# Mutating a nanobody against an alpha/beta fold hydrolase

An isoleucine near the end of a helix sits at the center of this binding site, with hydrophobic strand residues on one side and glutamates farther back along the helix. The target is an alpha/beta fold hydrolase from a Schekmanbacteria bacterium, and the binder is a 120-residue nanobody.

Target sequence: MFEENIFVENDGIHLEGIISYSEKTKNDSAILLFPPHPKLGGDIKNNVITALSNAFVKNGFFTARFNYRGVGKSEMEDKDISLFDYWDSLDSKNDFTKIIADNNLAAEEIINISSAKSLILVGYSFGTKIAAELSLKQNVSHIVLISPPLSFYDYSKLAQFGGKILFILAENDICLNEDELKLFTKKHSIDAKIELIRGEDHFYRGKEDKIAEISLSFISQ

Starting nanobody: QVQLQESGGGLVQAGGSLRLSCAASGSRSHRLPVGWYRQAPGKQRELLASINFIGRTNYADSVKDRFTISRDNAKNTVYLQINSLKPEDTAVYYCNSELKRLSRPPEDYWGQGTQVTVSS

Computed backbone of the complex, before any changes:
């Protein structure tokens, strides 16, 4: 298993990431993993994201993940503002246009690095917003959305996605319940698989391997 | 944007060896896949070998077992070791890199080529 630090640049902003692969990596797909929200400590070292990356690499997938603006060594356009205030501003405007553009560029870089013909997008919490925004890229075959905060972000564009969708949620997640998700998918005619993790909350501590197993089974179809 | 410069060609006797180098420079060049091609007079340009950033290689059947492609990412250089050379290997050897875009046409970058001449 190989891990390499890389930087990608969008409009003068450098973003820190990790690519992970093995000698067995021969798939036509590359996996882009999107961490949770920076204000909640989200970064490329997140427990769910790391467990998923490790499981996917062991099973012959190339993976990549990047820190959002201001996280770790990733830059912000305003160096005099704190990470919290920067993201507070994005949250209050509900405008993630620059974050989406960063990840569009990262996707292009990853296709060229890996020679992948298609992408698989995997988002956790806030990362599901970014995965959903990128979902209409022509070469995306699968999307895995772990604990999407439906009350905070608009996921209706998933109705336009022609590939395979998996939702994963925790039974005790106070931000999202299974009935709410089922109603959302029905309302928007979204054909998706829904997997409930029993006995867990939004953070999946102690169940990261189960989430990885479910996700791996789904993207291997 | 991406510039490729081949080197290492020359005159060699049949049975000999050469190592060709493809040095890349320019924005985003160090992460792009590189292919080695050749073109003999009156023939179409043919792909011989390719390598990507993570070290995945492919070889044409015509040169498998005689040619080895390798990559030094720190030097942003791709090598083609060409062994057991035959007169029919005489050609101009080119390196190519392709930048794929998600919503735009891909961009191809070619070097100027290096001549390999194999005497009998």
């Amino acid at each position: 298993m190989f891990e390499e630090n890389i930087f990608v640049e969008n409009d003068g902003i450098h973003l820190e990431g990790i690519i992970s692969y093995s000698e067995k990596t021969k798939n036509d797909s590359a996996i882009l993993l999107f961490p949770p929200h920076p204000k909640l400590g989200g970064d490329i070292k997140n427990n769910v994201i790391t467990a998923l990356s490790n499981a996917f690499v062991k099973n012959g997938f190339f993976t990549a993940r990047f820190n959002y603006r201001g996280v770790g060594k990733s830059e912000m356009e305003d160096k005099d503002i704190s990470l919290f205030d920067y993201w507070d501003s994005l949250d209050s405007k509900n405008d993630f246009t620059k974050i989406i553009a960063d990840n569009n560029l990262a996707a292009e870089e990853i296709i060229n690095i890996s020679s992948a013909k298609s992408l698989i997008l995997v988002g956790y919490s806030f990362g599901t917003k970014i995965a959903a925004e990128l979902s209409l890229k022509q070469n995306v075959s699968h999307i895995v959305l772990i604990s999407p905060p439906l009350s905070f972000y608009d996921y209706s564009k998933l109705a336009q996605f022609g590939g395979k969708i998996l939702f994963i949620l925790a039974e005790n997640d106070i931000c999202l319940n299974e009935d709410e998700l089922k109603l959302f998918t029905k309302k928007h005619s979204i054909d998706a698989k829904i997997e409930l993790i029993r006995g867990e909350d939004h953070f999946y501590r102690g169940k990261e391997d189960k989430i990885a197993e479910i996700s791996l089974s789904f993207i291997s179809q | 944007q991406v510039q490729l410069q081949e080197s290492g060609g020359g005159l060699v006797q049949a049975g000999g060896s050469l190592r060709l180098s493809c040095a890349a420079s320019g924005s985003r060049s160090h992460r792009l896949p590189v292919g080695w091609y050749r073109q003999a007079p009156g023939k179409q340009r043919e792909l011989l070998a390719s390598i990507n950033f993570i070290g995945r290689t492919n070889y044409a059947d015509s040169v498998k077992d005689r040619f080895t492609i390798s990559r030094d990412n720190a030097k942003n250089t791709v090598y083609l070791q060409i062994n057991s050379l035959k007169p029919e290997d005489t050609a101009v050897y080119y390196c190519n890199s392709e930048l794929k875009r998600l919503s735009r046409p891909p961009e191809d970058y070619w070097g100027q080529g290096t001549q390999v001449t194999v005497s009998s």

Numbering is sequential along each chain, with no antibody scheme. That isoleucine is target I113, initially touched by binder R31 in CDR1 and F53 in CDR2, while CDR3 lies against the same helix. All structures and binding changes here are computed, and none has been checked by experiment. Each mutant is built from, and compared with, the best design so far, called the incumbent.

## S103→T

Does an extra methyl group in CDR3 matter?

Result: The mutation is predicted to be neutral, and the incumbent stays. Neither serine nor threonine keeps a steady contact with the target. Binder R28 and R101 gain salt bridges to target E108 while binder R56 loses its packing against target T25, with no evident net benefit.

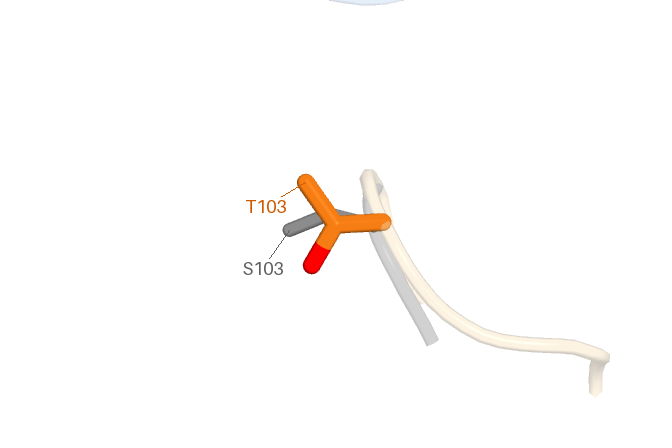
S103→T, with no target residue near enough to draw; close-ups show old side chains in gray, new ones in orange and target residues in blue. Here and below, any dashes link polar atoms that lie close in one sampled model; the text follows the consensus of the predictions, so the two can differ.

## V34→M + F53→Y

What about a methionine in CDR1 and a hydroxyl on the CDR2 ring?

Result: The modelled interaction gets stronger, and both mutations carry forward. Y53 keeps phenylalanine's contacts with target I19 and I113, and adds packing and a hydrogen bond with target E4. Tyrosine suits a hydrophobic patch with a polar rim. Position 34 has no lasting contact before or after, but the mutations arrive together and other contacts shift, so neither can claim the credit.

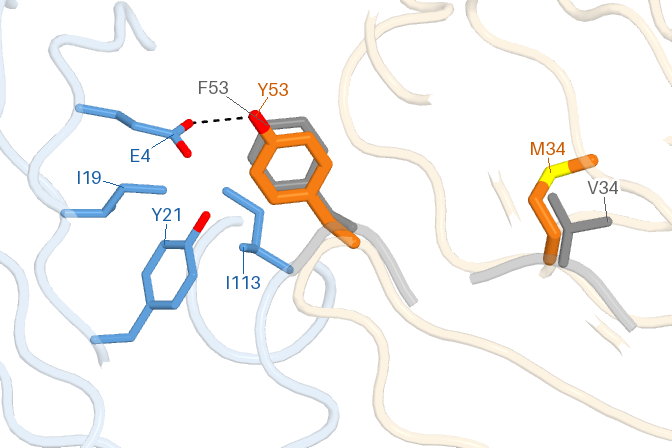
V34→M + F53→Y, with target E4, I19, Y21 and I113.

## L102→I

Can this CDR3 leucine be exchanged for its isomer?

Result: Predicted affinity is far lower, so leucine stays. L102 rests against target N104, E108, K137 and Q138, and its backbone hydrogen-bonds to E108. The mutant cannot be placed reliably on the target. Isoleucine branches closer to the backbone, which may disturb the loop's shape.

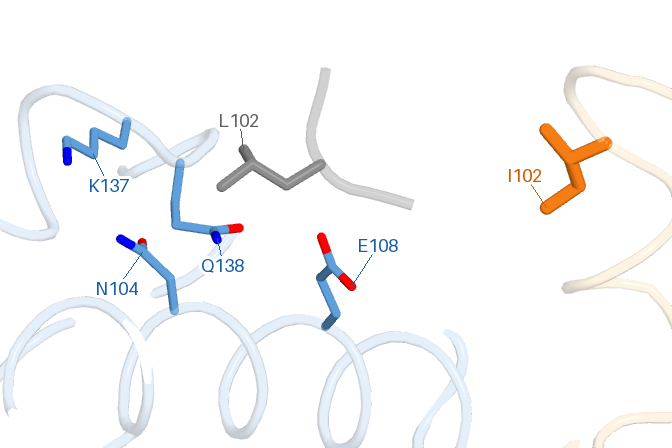
L102→I overlaid on the incumbent's pose, with target N104, E108, K137 and Q138.

## K100→R

Does it matter which positive residue occupies this CDR3 position?

Result: Arginine is favored by the calculation and joins the incumbent. Lysine offers only a backbone hydrogen bond to target N112. Arginine keeps it, lies against target I111 and hydrogen-bonds to the backbone of target A116. Its longer reach and broad guanidinium group probably suit the loop just past the helix.

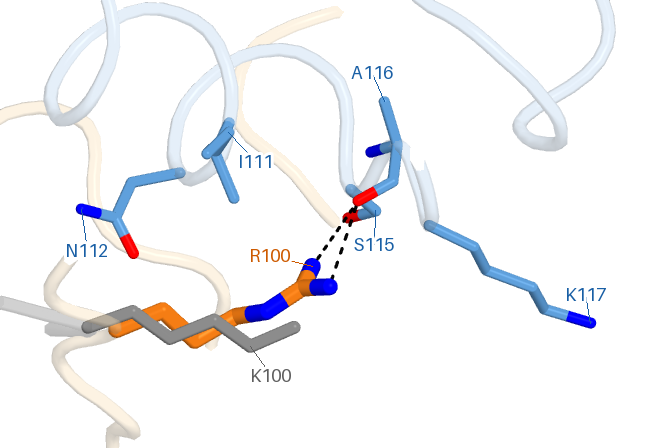
K100→R, with target I111, N112, S115, A116 and K117.

## R101→N

What happens when the neighboring arginine becomes a short amide?

Result: This mutant is expected to be a much weaker binder and is set aside. R101 leans on target E108, and with asparagine no dependable binding arrangement emerges. Losing both length and positive charge beside a glutamate is a plausible cause.

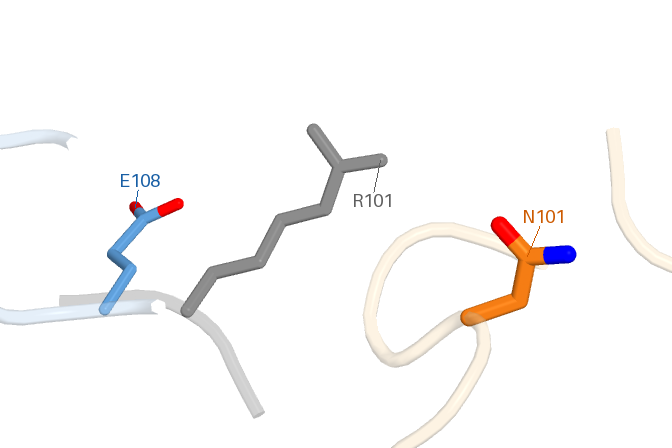
R101→N overlaid on the incumbent's pose, with target E108.

## L32→F

How does CDR1 respond to a ring in place of leucine?

Result: The calculation strongly disfavors it, and L32 remains. Leucine touches target N112, whereas phenylalanine meets target I19, Y21, F62 and I113 with the nanobody in a different pose. CDR2 covers that patch in the incumbent, so the new contacts probably come at the expense of the established fit.

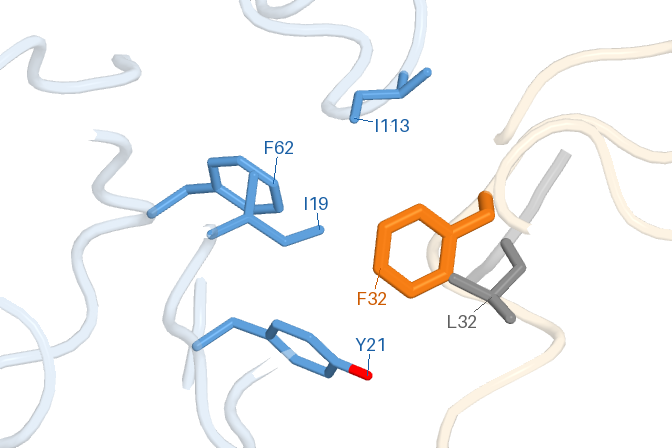
L32→F with the old binder overlaid on the new pose, beside target I19, Y21, F62 and I113.

## R31→T + L102→F

What if a CDR1 side chain shrinks while one in CDR3 grows?

Result: Predicted affinity is about the same, and neither mutation is kept. T31 still touches target I113, but trades arginine's contacts with target I6 and the F7 backbone for a hydrogen bond to target E109. F102 retains target I111 and moves from E108 and Q138 to K117, S118, L119 and N139. Gains and losses may cancel.

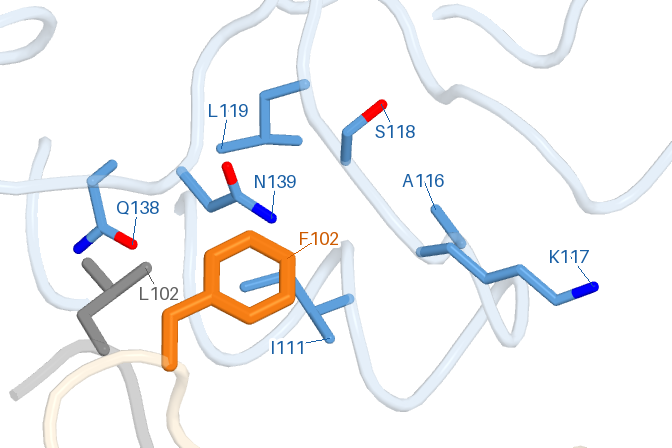
L102→F, with target residues including I111, K117, S118, L119 and N139.

## N52→L + R100→N

How does a leucine in CDR2 combine with an asparagine in CDR3?

Result: The pair is predicted to be severely deleterious and is dropped. Binder N52 hydrogen-bonds to target S115 and the S114 backbone, while R100 reaches the target's A116 backbone. Leucine's side chain cannot hydrogen-bond, and asparagine is much shorter than arginine. Either could loosen the hold on the helix end, but the mutant yields no trustworthy complex to inspect.

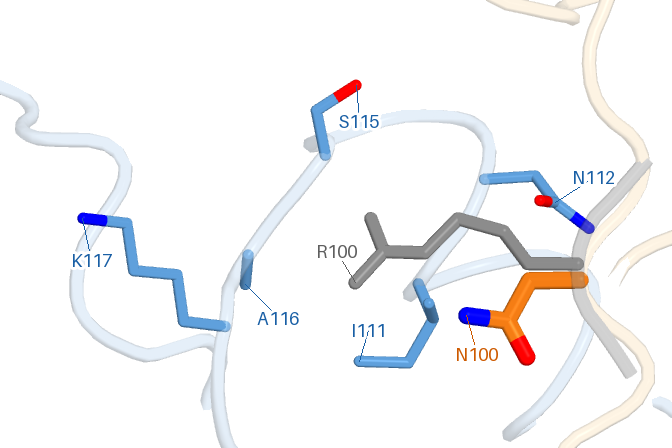
R100→N, with target I111, N112, S115, A116 and K117.

## Y53→H

Can histidine do tyrosine's job in CDR2?

Result: The modelled interaction gets weaker, so Y53 stays. Histidine preserves the hydrogen bond to target E4 and the contact with I113, but loses packing against E4 and I19. This suggests that the larger ring's coverage matters even when the hydrogen bond survives.

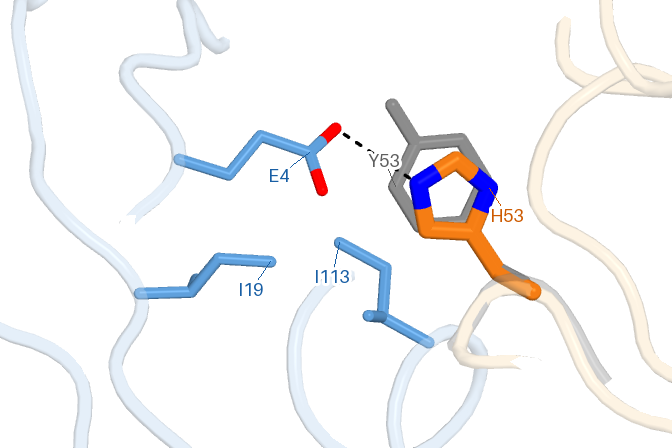
Y53→H, with target E4, I19 and I113.

## L99→T

What does a smaller, polar residue do early in CDR3?

Result: Predicted affinity falls sharply, and leucine is retained. L99 only grazes target N112, yet the mutant has no convincing pose. The contacts do not explain this; perhaps leucine supports the loop itself.

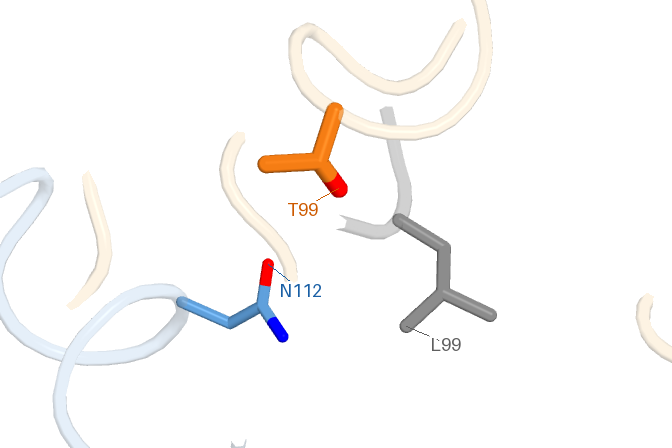
L99→T overlaid on the incumbent's pose, with target N112.

## R100→L

Would a purely hydrophobic side chain suit position 100?

Result: Leucine is heavily disfavored by the calculation, so R100 stays. Leucine might in principle pack against target I111, but it cannot replace arginine's hydrogen bond to the A116 backbone, and no reliable complex forms in the model. Since lysine also supports a pose without that bond, length or positive charge probably matters too.

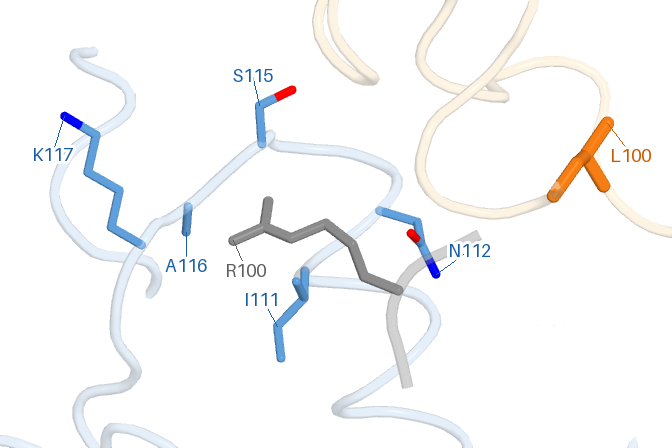
R100→L overlaid on the incumbent's pose, with target I111, N112, S115, A116 and K117.

## N52→L + R101→L

What if leucines replace polar residues in both CDR2 and CDR3?

Result: The mutant is expected to be a weaker binder, and the incumbent holds. L52 touches target S115 without asparagine's hydrogen bonds, and L101 hardly reaches target E108. Binder R100 picks up bonds to S115, but some packing against target I6, I19 and F62 disappears. A pose survives here with L52, hinting that R100→N contributes to the larger loss in the earlier pair.

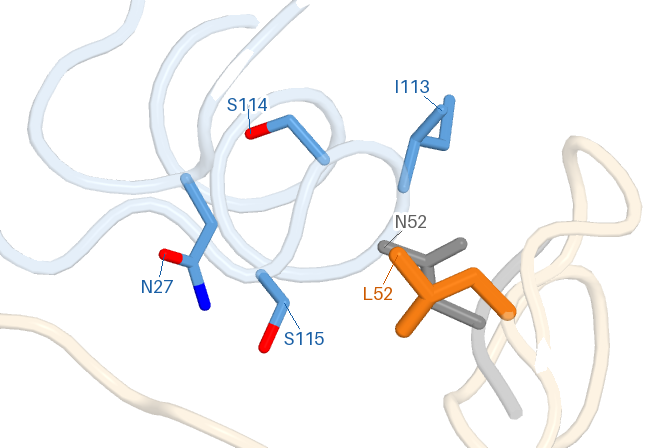
N52→L, with target N27, I113, S114 and S115.

## R31→Y

How does an aromatic residue fare at CDR1 position 31?

Result: It is predicted to be beneficial, and this mutant becomes the incumbent. Like arginine, tyrosine contacts target I6 and I113 and hydrogen-bonds to the F7 backbone. Its ring may fit the isoleucines better, or the gain may be indirect: binder R28 adds packing against target L105 and a salt bridge to E109, and binder L102 reaches target A107.

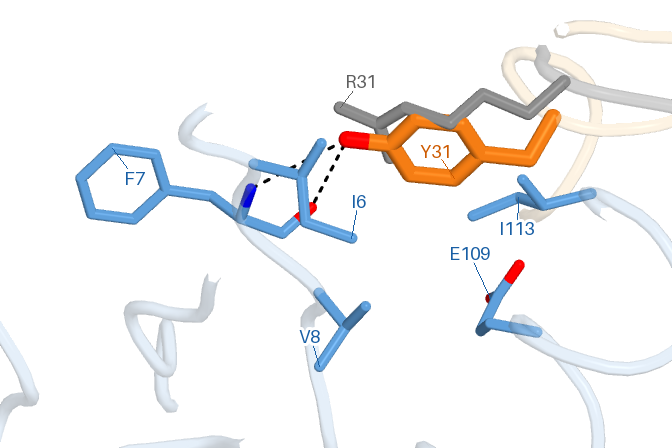
R31→Y, with target I6, F7, V8, E109 and I113.

## Y31→R + I54→L

What happens when arginine returns alongside an isomer swap in CDR2?

Result: Predicted affinity is lower, and neither mutation carries forward. Position 31 keeps the same partners, while L54 retains target Y21 and F62 and adds I113 and S114. Undoing the favorable R31→Y mutation could account for the decline, leaving the effect of I54→L uncertain.

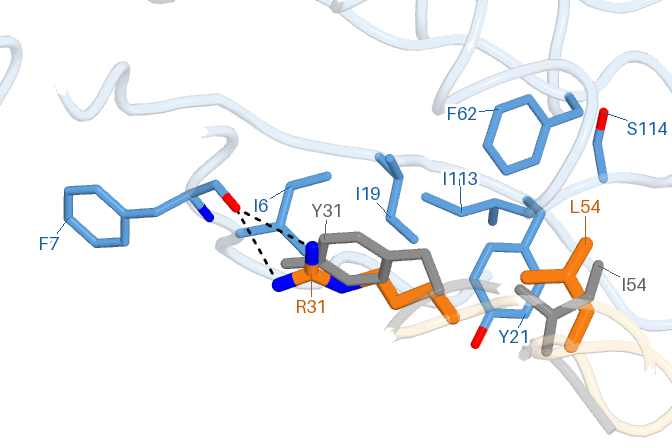
Y31→R + I54→L, with target I6, F7, I19, Y21, F62, I113 and S114.

## V34→M + F53→Y + K100→R + R31→Y

The best design overall carries these four mutations. Its predicted affinity is far higher than the starting nanobody's, and its interface is modelled with confidence.

Final nanobody: QVQLQESGGGLVQAGGSLRLSCAASGSRSHYLPMGWYRQAPGKQRELLASINYIGRTNYADSVKDRFTISRDNAKNTVYLQINSLKPEDTAVYYCNSELRRLSRPPEDYWGQGTQVTVSS

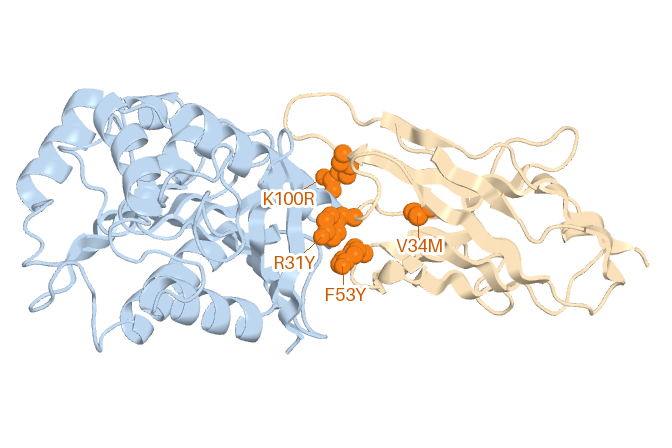
The final complex, with the target in pale blue, the binder in pale orange and side chains that differ from the start as orange spheres.

## What this target wants

Around target I113, the predictions favor aromatic rings that can also hydrogen-bond: binder Y31 beside target I6 and F7, and binder Y53 beside target I19 and E4. Binder I54 extends the hydrophobic cover to target Y21 and F62.

At the helix end, they favor polar partners, with binder N52 bonding to target S115 and a long, positive R100 reaching target A116. Along the helix, binder R28 and R101 complement the target's acidic E108 and E109, while binder L102 covers target A107 and I111.

The calculations argue against short or uncharged replacements at binder positions 100 and 101, a smaller ring at 53, phenylalanine at 32, and the beta-branched residues tried at 99 and 102. Even a leucine with almost no target contact can be costly to replace in the model.